Minibinder variants against the anti-sigma F factor antagonist

The target is the anti-sigma F factor antagonist from Bacillota.

Target sequence: MSAMECELVGQSLIVRLSGELDLVAAARFKETVEELLDRRPIRHLYVNLSQVTFVDSAFLGSLFGRYRRISREGGRVGVIGVPPQVRSALELSGVFRTMEEFRTEEEALSAGGAGRGAGEGAV

Starting binder: PTEEEKKKSFEFMFSDFIENGLLTYKQIKKAAKKFRRRMLGLPDDDDEVDDDEVEENLKFGLENPFLFARALVFALKSQ

The predicted pose of the binder on its target:
Amino acid sequence: MSAMECELVGQSLIVRLSGELDLVAAARFKETVEELLDRRPIRHLYVNLSQVTFVDSAFLGSLFGRYRRISREGGRVGVIGVPPQVRSALELSGVFRTMEEFRTEEEALSAGGAGRGAGEGAV
Amino acid sequence: PTEEEKKKSFEFMFSDFIENGLLTYKQIKKAAKKFRRRMLGLPDDDDEVDDDEVEENLKFGLENPFLFARALVFALKSQ
């Protein structure tokens, strides 16, 4: 069972997920985020995983699909609050080699979507 | 998760890439062959992917789905 909540802050989309992220969650994430990207001026995507208990390959594929779309347009993608029970899956799949990691939504928003190579997000 | 659920999740992963124009099926077959050879400790091989071997190559991906996802991401970056 999983849940999803979305919030647009400026040009940054925060997606909050909870529970087990399997095929159903992957499809829902893809559909919801794609619809928002089509209709709103979203530049950055931040996915809050703090309440997630499990991820499978369908969700990771769905995440990488949105990562590629956003990064091709110069935007940034990050994950927030990665819990220990899913960290290995994210490491193995290369999430931390492609996306930024933040402890909190405030960190992600404060950075303005800036990555590891962009330095400090003072504003 | 059942074996059938794992298979459906694995297939969703690469079908999503195809549907969004991120990778072609030919590129996924090539990535799966390269992935399997690396998992077996074999050198890379640029030969065409025989249709007969596609199922076996994808079986290795299904058994190691997170590492296969990483292989697909590297295939994306090589475009």
């Amino acid at each position: 069972m999983s849940a999803m909540e979305c919030e647009l802050v400026g040009q940054s989309l925060i997606v909050r997920l909870s529970g087990e992220l399997d095929l159903v969650a992957a499809a829902r994430f893809k559909e919801t985020v794609e619809e928002l990207l089509d209709r709103r001026p979203i530049r950055h995507l931040y996915v809050n995983l703090s309440q997630v208990t499990f991820v499978d390959s369908a969700f990771l594929g769905s995440l990488f699909g949105r990562y590629r779309r956003i990064s091709r347009e110069g935007g940034r993608v990050g994950v927030i609050g990665v819990p220990p029970q899913v960290r290995s899956a994210l490491e193995l799949s290369g999430v931390f080699r492609t996306m930024e990691e933040f402890r909190t939504e405030e960190e992600a928003l404060s950075a303005g979507g800036a990555g590891r190579g962009a330095g400090e997000g003072a504003v | 998760p059942t074996e059938e659920e794992k298979k459906k999740s694995f297939e969703f992963m690469f079908s999503d890439f195809i549907e969004n124009g991120l990778l072609t099926y030919k590129q996924i077959k090539k990535a799966a062959k390269k992935f399997r050879r690396r998992m077996l400790g074999l050198p890379d091989d640029d030969d065409e992917v025989d249709d007969d071997e596609v199922e076996e190559n994808l079986k290795f991906g299904l058994e190691n789905p997170f590492l296969f996802a990483r292989a697909l991401v590297f295939a994306l970056k090589s475009q």

All structures and binding outcomes here are computer predictions, not measurements.

1. Problem: Should I worry about what the binder mutation p.Leu76Phe does to binding? Solution: Yes, predicted binding is far worse than for the starting design, which remains the baseline. Binder Leu76, in helix 4, only grazes target Arg68, and with phenylalanine there the binder cannot be placed reliably. So slight a contact does not explain the loss.

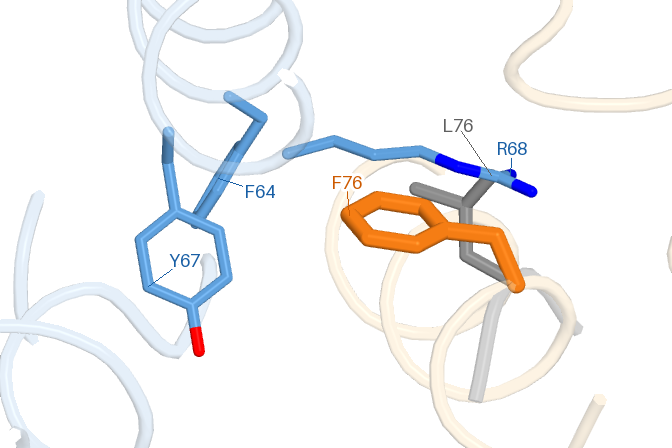
Close-up of p.Leu76Phe, with the old side chain in gray, the new one in orange, and target Phe64, Tyr67 and Arg68 in blue. Only one of the repeated predictions is pictured each time, with dashes for its possible hydrogen bonds; the text goes by what most predictions agree on, which may be fewer bonds.

2. Problem: Up, down or flat: how does p.Lys77Leu affect binding? Solution: Sharply down, in the prediction. Binder Lys77, in helix 4, only brushes target Arg97 and Thr98, yet the variant has no dependable bound structure. The contacts leave the cause unclear.

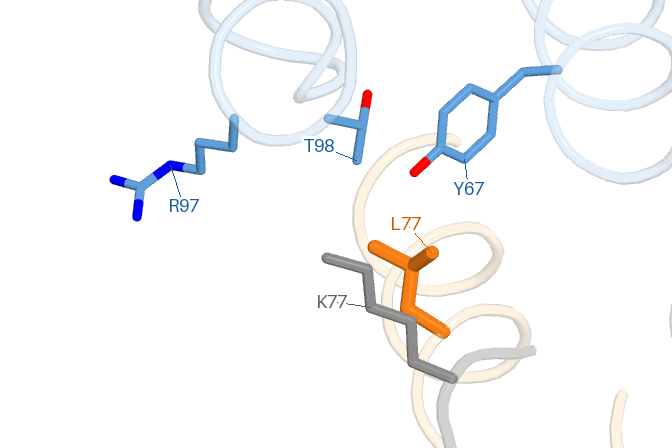
The p.Lys77Leu site with target Tyr67, Arg97 and Thr98.

3. Problem: Will p.Asp16Trp let the binder engage the target more strongly? Solution: No, it is expected to engage far less strongly. Binder Asp16, in helix 1, forms salt bridges with target Lys30 and Arg66. With tryptophan no convincing complex emerges, probably because a bulky, neutral ring cannot replace those charge pairs.

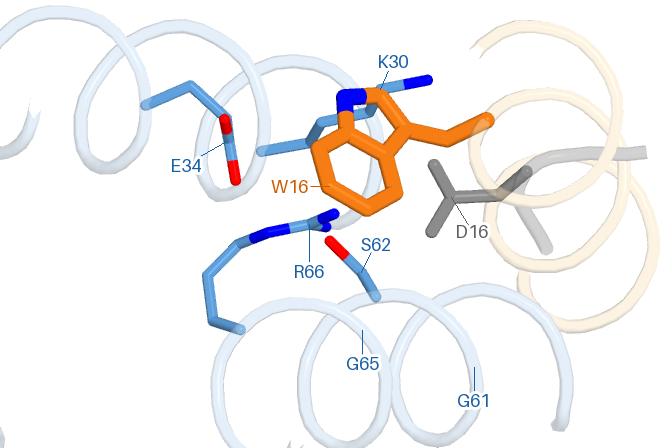
The p.Asp16Trp variant laid onto the baseline pose, with target Lys30, Glu34 and Arg66.

4. Problem: Is binding diminished in the p.Ser9Arg variant? Solution: Yes, predicted binding is greatly diminished. Binder Ser9, in helix 1, hydrogen-bonds to target Asp56 and rests against Ala58. Arginine could in principle pair with the aspartate, but the binder's placement becomes uncertain, suggesting too little room for a long side chain.

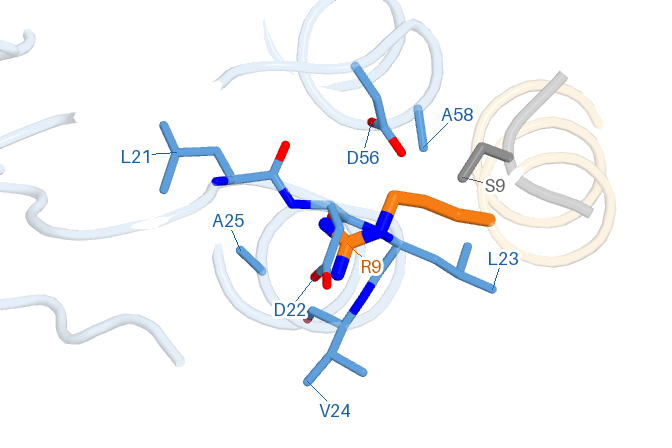
The p.Ser9Arg variant laid onto the baseline pose, with target Asp22, Asp56 and Ala58.

5. Problem: Is the p.Asp16Glu variant likely to gain or lose affinity? Solution: It is predicted to gain affinity, and becomes the baseline. Binder Glu16 keeps the salt bridges to target Lys30 and Arg66 and also reaches Gly61. Elsewhere, binder Ser9 gains a backbone hydrogen bond to target Ser57, binder Phe12 meets target Ser62, and binder Asn20 hydrogen-bonds to target Arg66. The extra methylene may let helix 1 settle better while preserving the charge pairing.

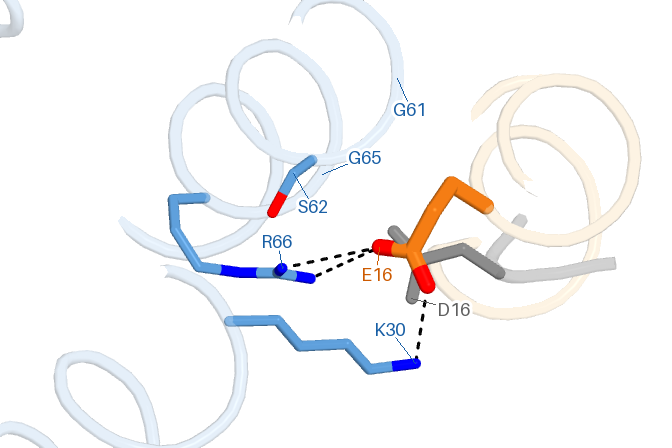
The p.Asp16Glu site with target Lys30, Gly61 and Arg66.

6. Problem: What does p.Asn20Ile do to complex formation? Solution: Complex formation is predicted to be disfavored. Binder Asn20, in helix 1, lies against target Gly65 and Arg68 and hydrogen-bonds to Arg66. Isoleucine gives up these contacts and merely skims target Arg72, so the polar amide appears to suit this spot better than a branched hydrocarbon.

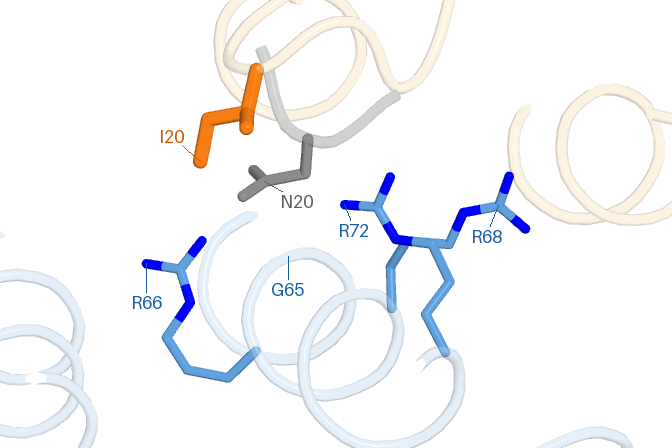
The p.Asn20Ile site with target Gly65, Arg66, Arg68 and Arg72.

7. Problem: Is p.Leu22Lys any cause for concern about binding? Solution: Yes, binding is predicted to worsen greatly. Binder Leu22, in a loop, nestles against target Phe64 and Arg68, whereas the lysine variant finds no reliable binding position. Lysine probably weakens the hydrophobic contact while bringing a positive charge near the arginine.

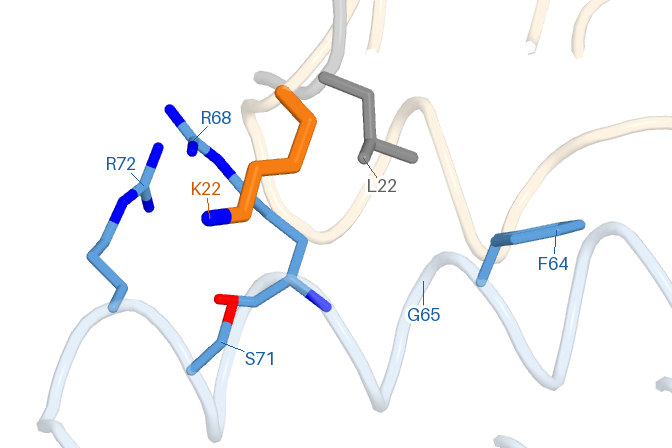
The p.Leu22Lys variant laid onto the baseline pose, with target Phe64, Arg68 and Arg72.

8. Problem: Does binding go up, go down or stay flat with p.Ser9Trp? Solution: Computed binding goes far down. Binder Ser9 sits against target Asp56, Ser57 and Ala58, where a loop enters a helix. Tryptophan yields no trustworthy complex and, like arginine, is plausibly too large here.

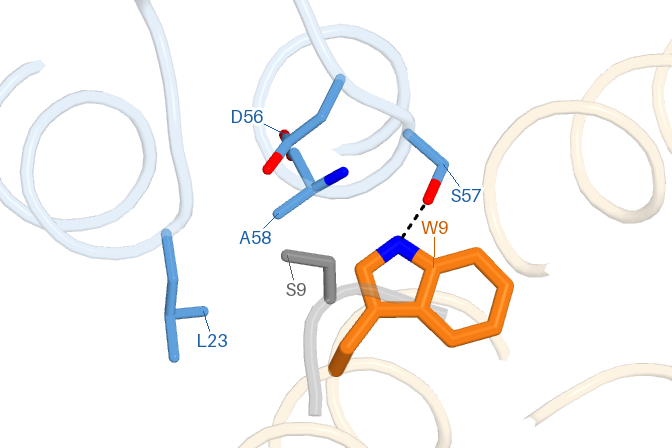
The p.Ser9Trp site with target Leu23, Asp56, Ser57 and Ala58.

9. Problem: Will p.Arg70Gly let the binder engage the target more strongly? Solution: Yes, far more strongly by prediction, and it joins p.Asp16Glu in the baseline. Binder Arg70, in helix 4, touches target Leu92 and Ser93 but holds its positive charge close to target Arg97. Gly70 instead makes a backbone hydrogen bond to that arginine, and binder Val73 gains contact with target Gly94. Removing repulsion and bulk likely outweighs glycine's usual cost to a helix.

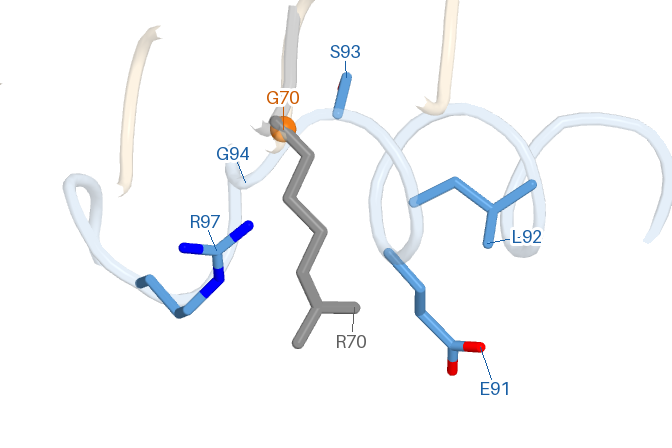
The p.Arg70Gly site with target Leu92, Ser93, Gly94 and Arg97.

10. Problem: On this baseline, is binding diminished by p.Lys77Leu? Solution: No, predicted binding is about the same. Binder Leu77 leans on target Arg97 and Thr98, which lysine scarcely reaches, but brings no clear benefit and is not kept. The same mutation is very costly in variant 2, so its effect seems to depend on the surrounding interface.

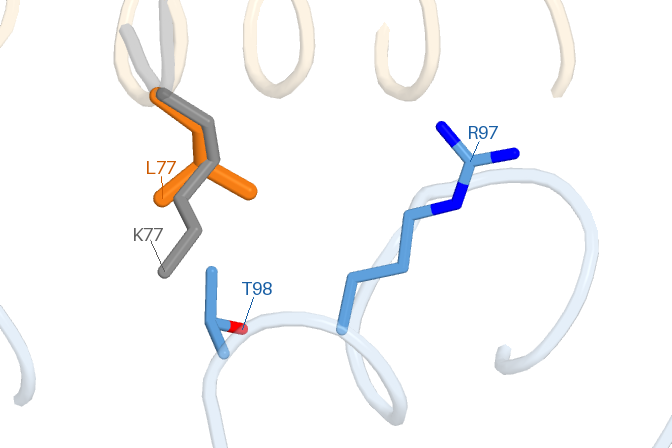
The p.Lys77Leu site with target Arg97 and Thr98.

11. Problem: Is p.Phe74Glu likely to raise or lower affinity? Solution: Neither; affinity is expected to hold, and the baseline stays. Binder Phe74, in helix 4, has only glancing contact with target Arg97, while glutamate forms a salt bridge with it. The cost of drawing both charges away from water may cancel the attraction.

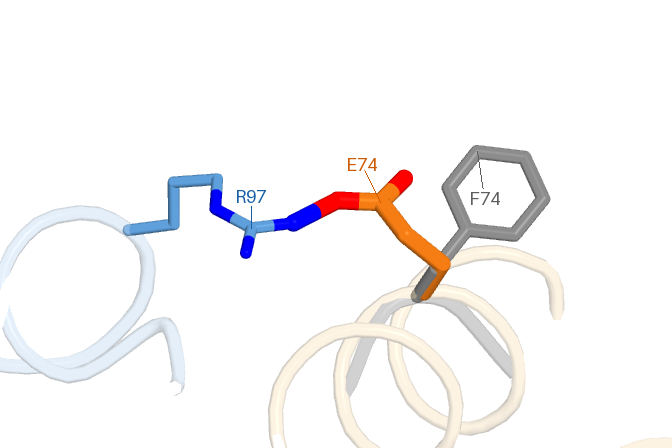
The p.Phe74Glu site with target Arg97.

12. Problem: How does p.Leu76Phe affect complex formation on the present baseline? Solution: It is predicted to leave complex formation essentially unaffected, and is not kept. Binder Leu76 has no steady target contact. Phenylalanine reaches target Arg68, but binder Val73 loses target Gly94, perhaps an even trade. The contrast with variant 1 again suggests a more tolerant baseline.

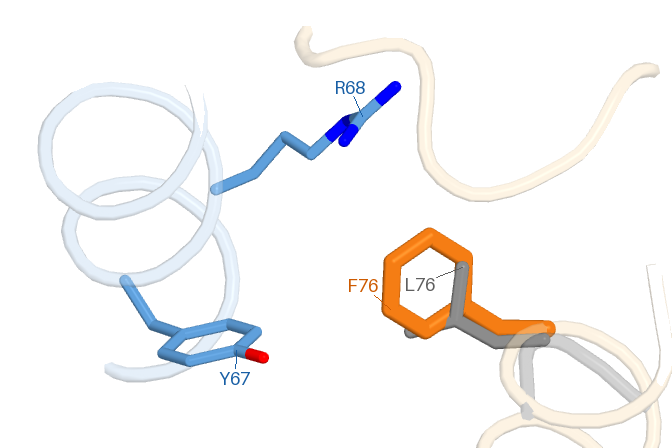
The p.Leu76Phe site with target Tyr67 and Arg68.

13. Problem: Need I worry about binding with p.Leu22Trp? Solution: Yes, modelled binding is far worse. Binder Trp22 retains leucine's contacts with target Phe64 and Arg68 and adds Tyr67, while binder Val73 loses target Gly94. Variant 12 tolerates that same loss, so the contacts alone do not explain the drop. The large ring may strain the fit of the loop.

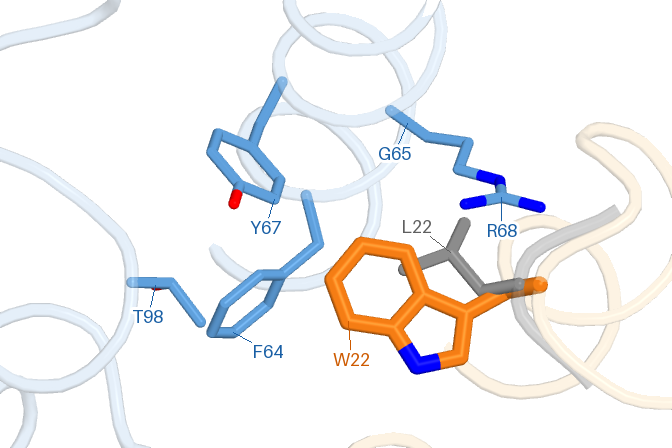
The p.Leu22Trp site with target Phe64, Tyr67 and Arg68.

14. Problem: Up, down or flat: where does p.Phe74Gln take binding? Solution: Flat, in the prediction, so binder Phe74 stays. Glutamine replaces a faint touch on target Arg97 with a hydrogen bond. As with glutamate, a polar link from this position seems to add little.

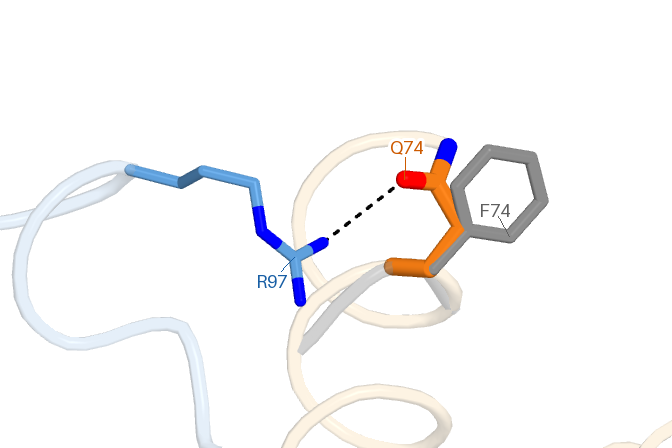
The p.Phe74Gln site with target Arg97.

15. Problem: Will p.Ser9His make the binder hold the target more strongly? Solution: No, far less strongly, as computed. Binder His9 keeps the hydrogen bonds to target Asp56 and Ser57 and presses against Leu23, Asp56 and Ala58. No lost contact accounts for the result, but crowding would fit all three larger residues tried here.

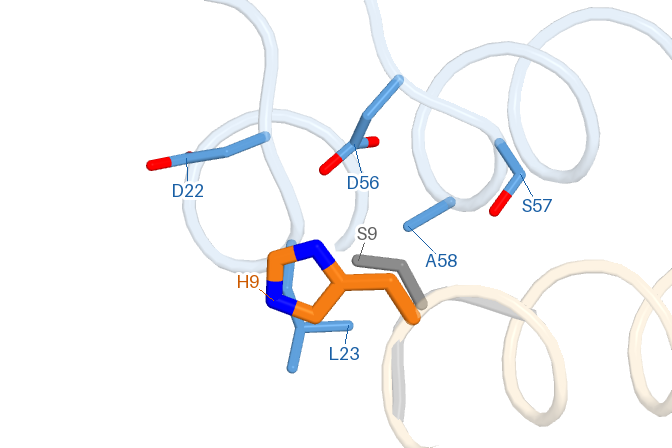
The p.Ser9His site with target Leu23, Asp56, Ser57 and Ala58.

16. Problem: Is binding diminished in the p.Met13Phe variant? Solution: Yes, predicted binding is diminished. In helix 1, binder Phe13 covers target Ser57 and Gly61 as methionine does, but binder Ser9 and Phe10 lose their backbone hydrogen bonds to Ser57. The rigid ring may prop the helix away where flexible methionine lets it lie close.

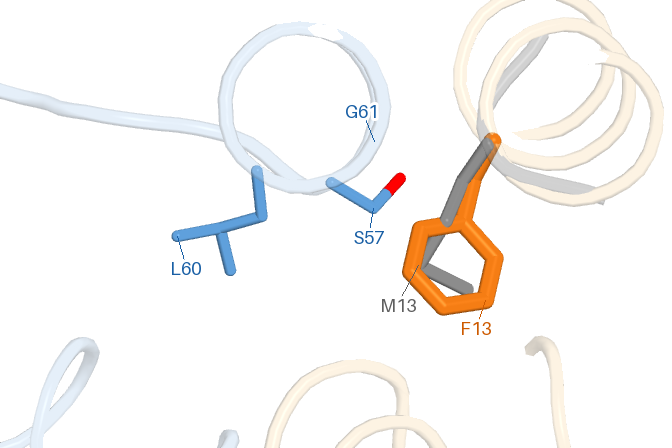
The p.Met13Phe site with target Ser57, Leu60 and Gly61.

The best design in the series is variant 9, which carries p.Asp16Glu and p.Arg70Gly and is predicted to bind far better than the start, with a confidently modelled interface.

Final binder: PTEEEKKKSFEFMFSEFIENGLLTYKQIKKAAKKFRRRMLGLPDDDDEVDDDEVEENLKFGLENPFLFAGALVFALKSQ

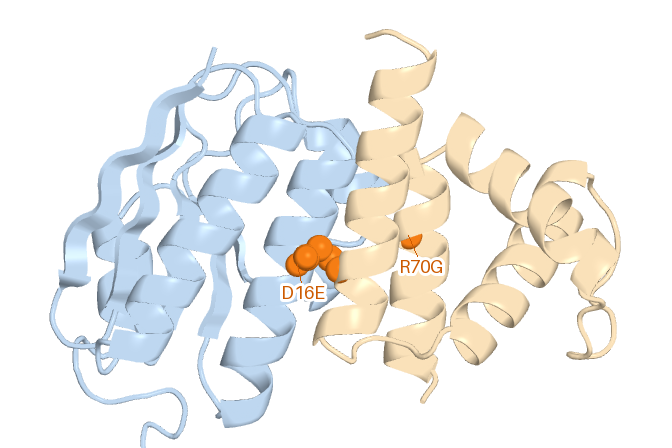
The whole final complex, with the target in pale blue, the binder in pale orange, and the p.Asp16Glu and p.Arg70Gly sites as orange spheres.

Along binder helix 1, the predictions favor a small serine at position 9 against target Asp56 and Ser57, and a flexible methionine at 13 over target Gly61. Position 16 calls for an acid, preferably glutamate, to pair with target Lys30 and Arg66, supported by binder Glu19 and the amide of Asn20. In the following loop, position 22 is best served by a medium-sized hydrophobe, leucine, against target Phe64 and Arg68.

Other hydrophobic contacts are modelled but untested by mutation: binder Phe12 on target Leu23, Ala26 and Ala27, binder Phe17 and Val73 on target Phe64, and binder Phe66 on target Leu60, Ala89 and Leu92. In binder helix 4, glycine is much preferred to arginine at 70, beside target Arg97. With Glu16 and Gly70 in place, the new contacts tried at 74, 76 and 77 make little difference. The predictions argue against large side chains at binder position 9, bulky rings at 13, 16 and 22, isoleucine at 20, and positive charge at 22 or 70.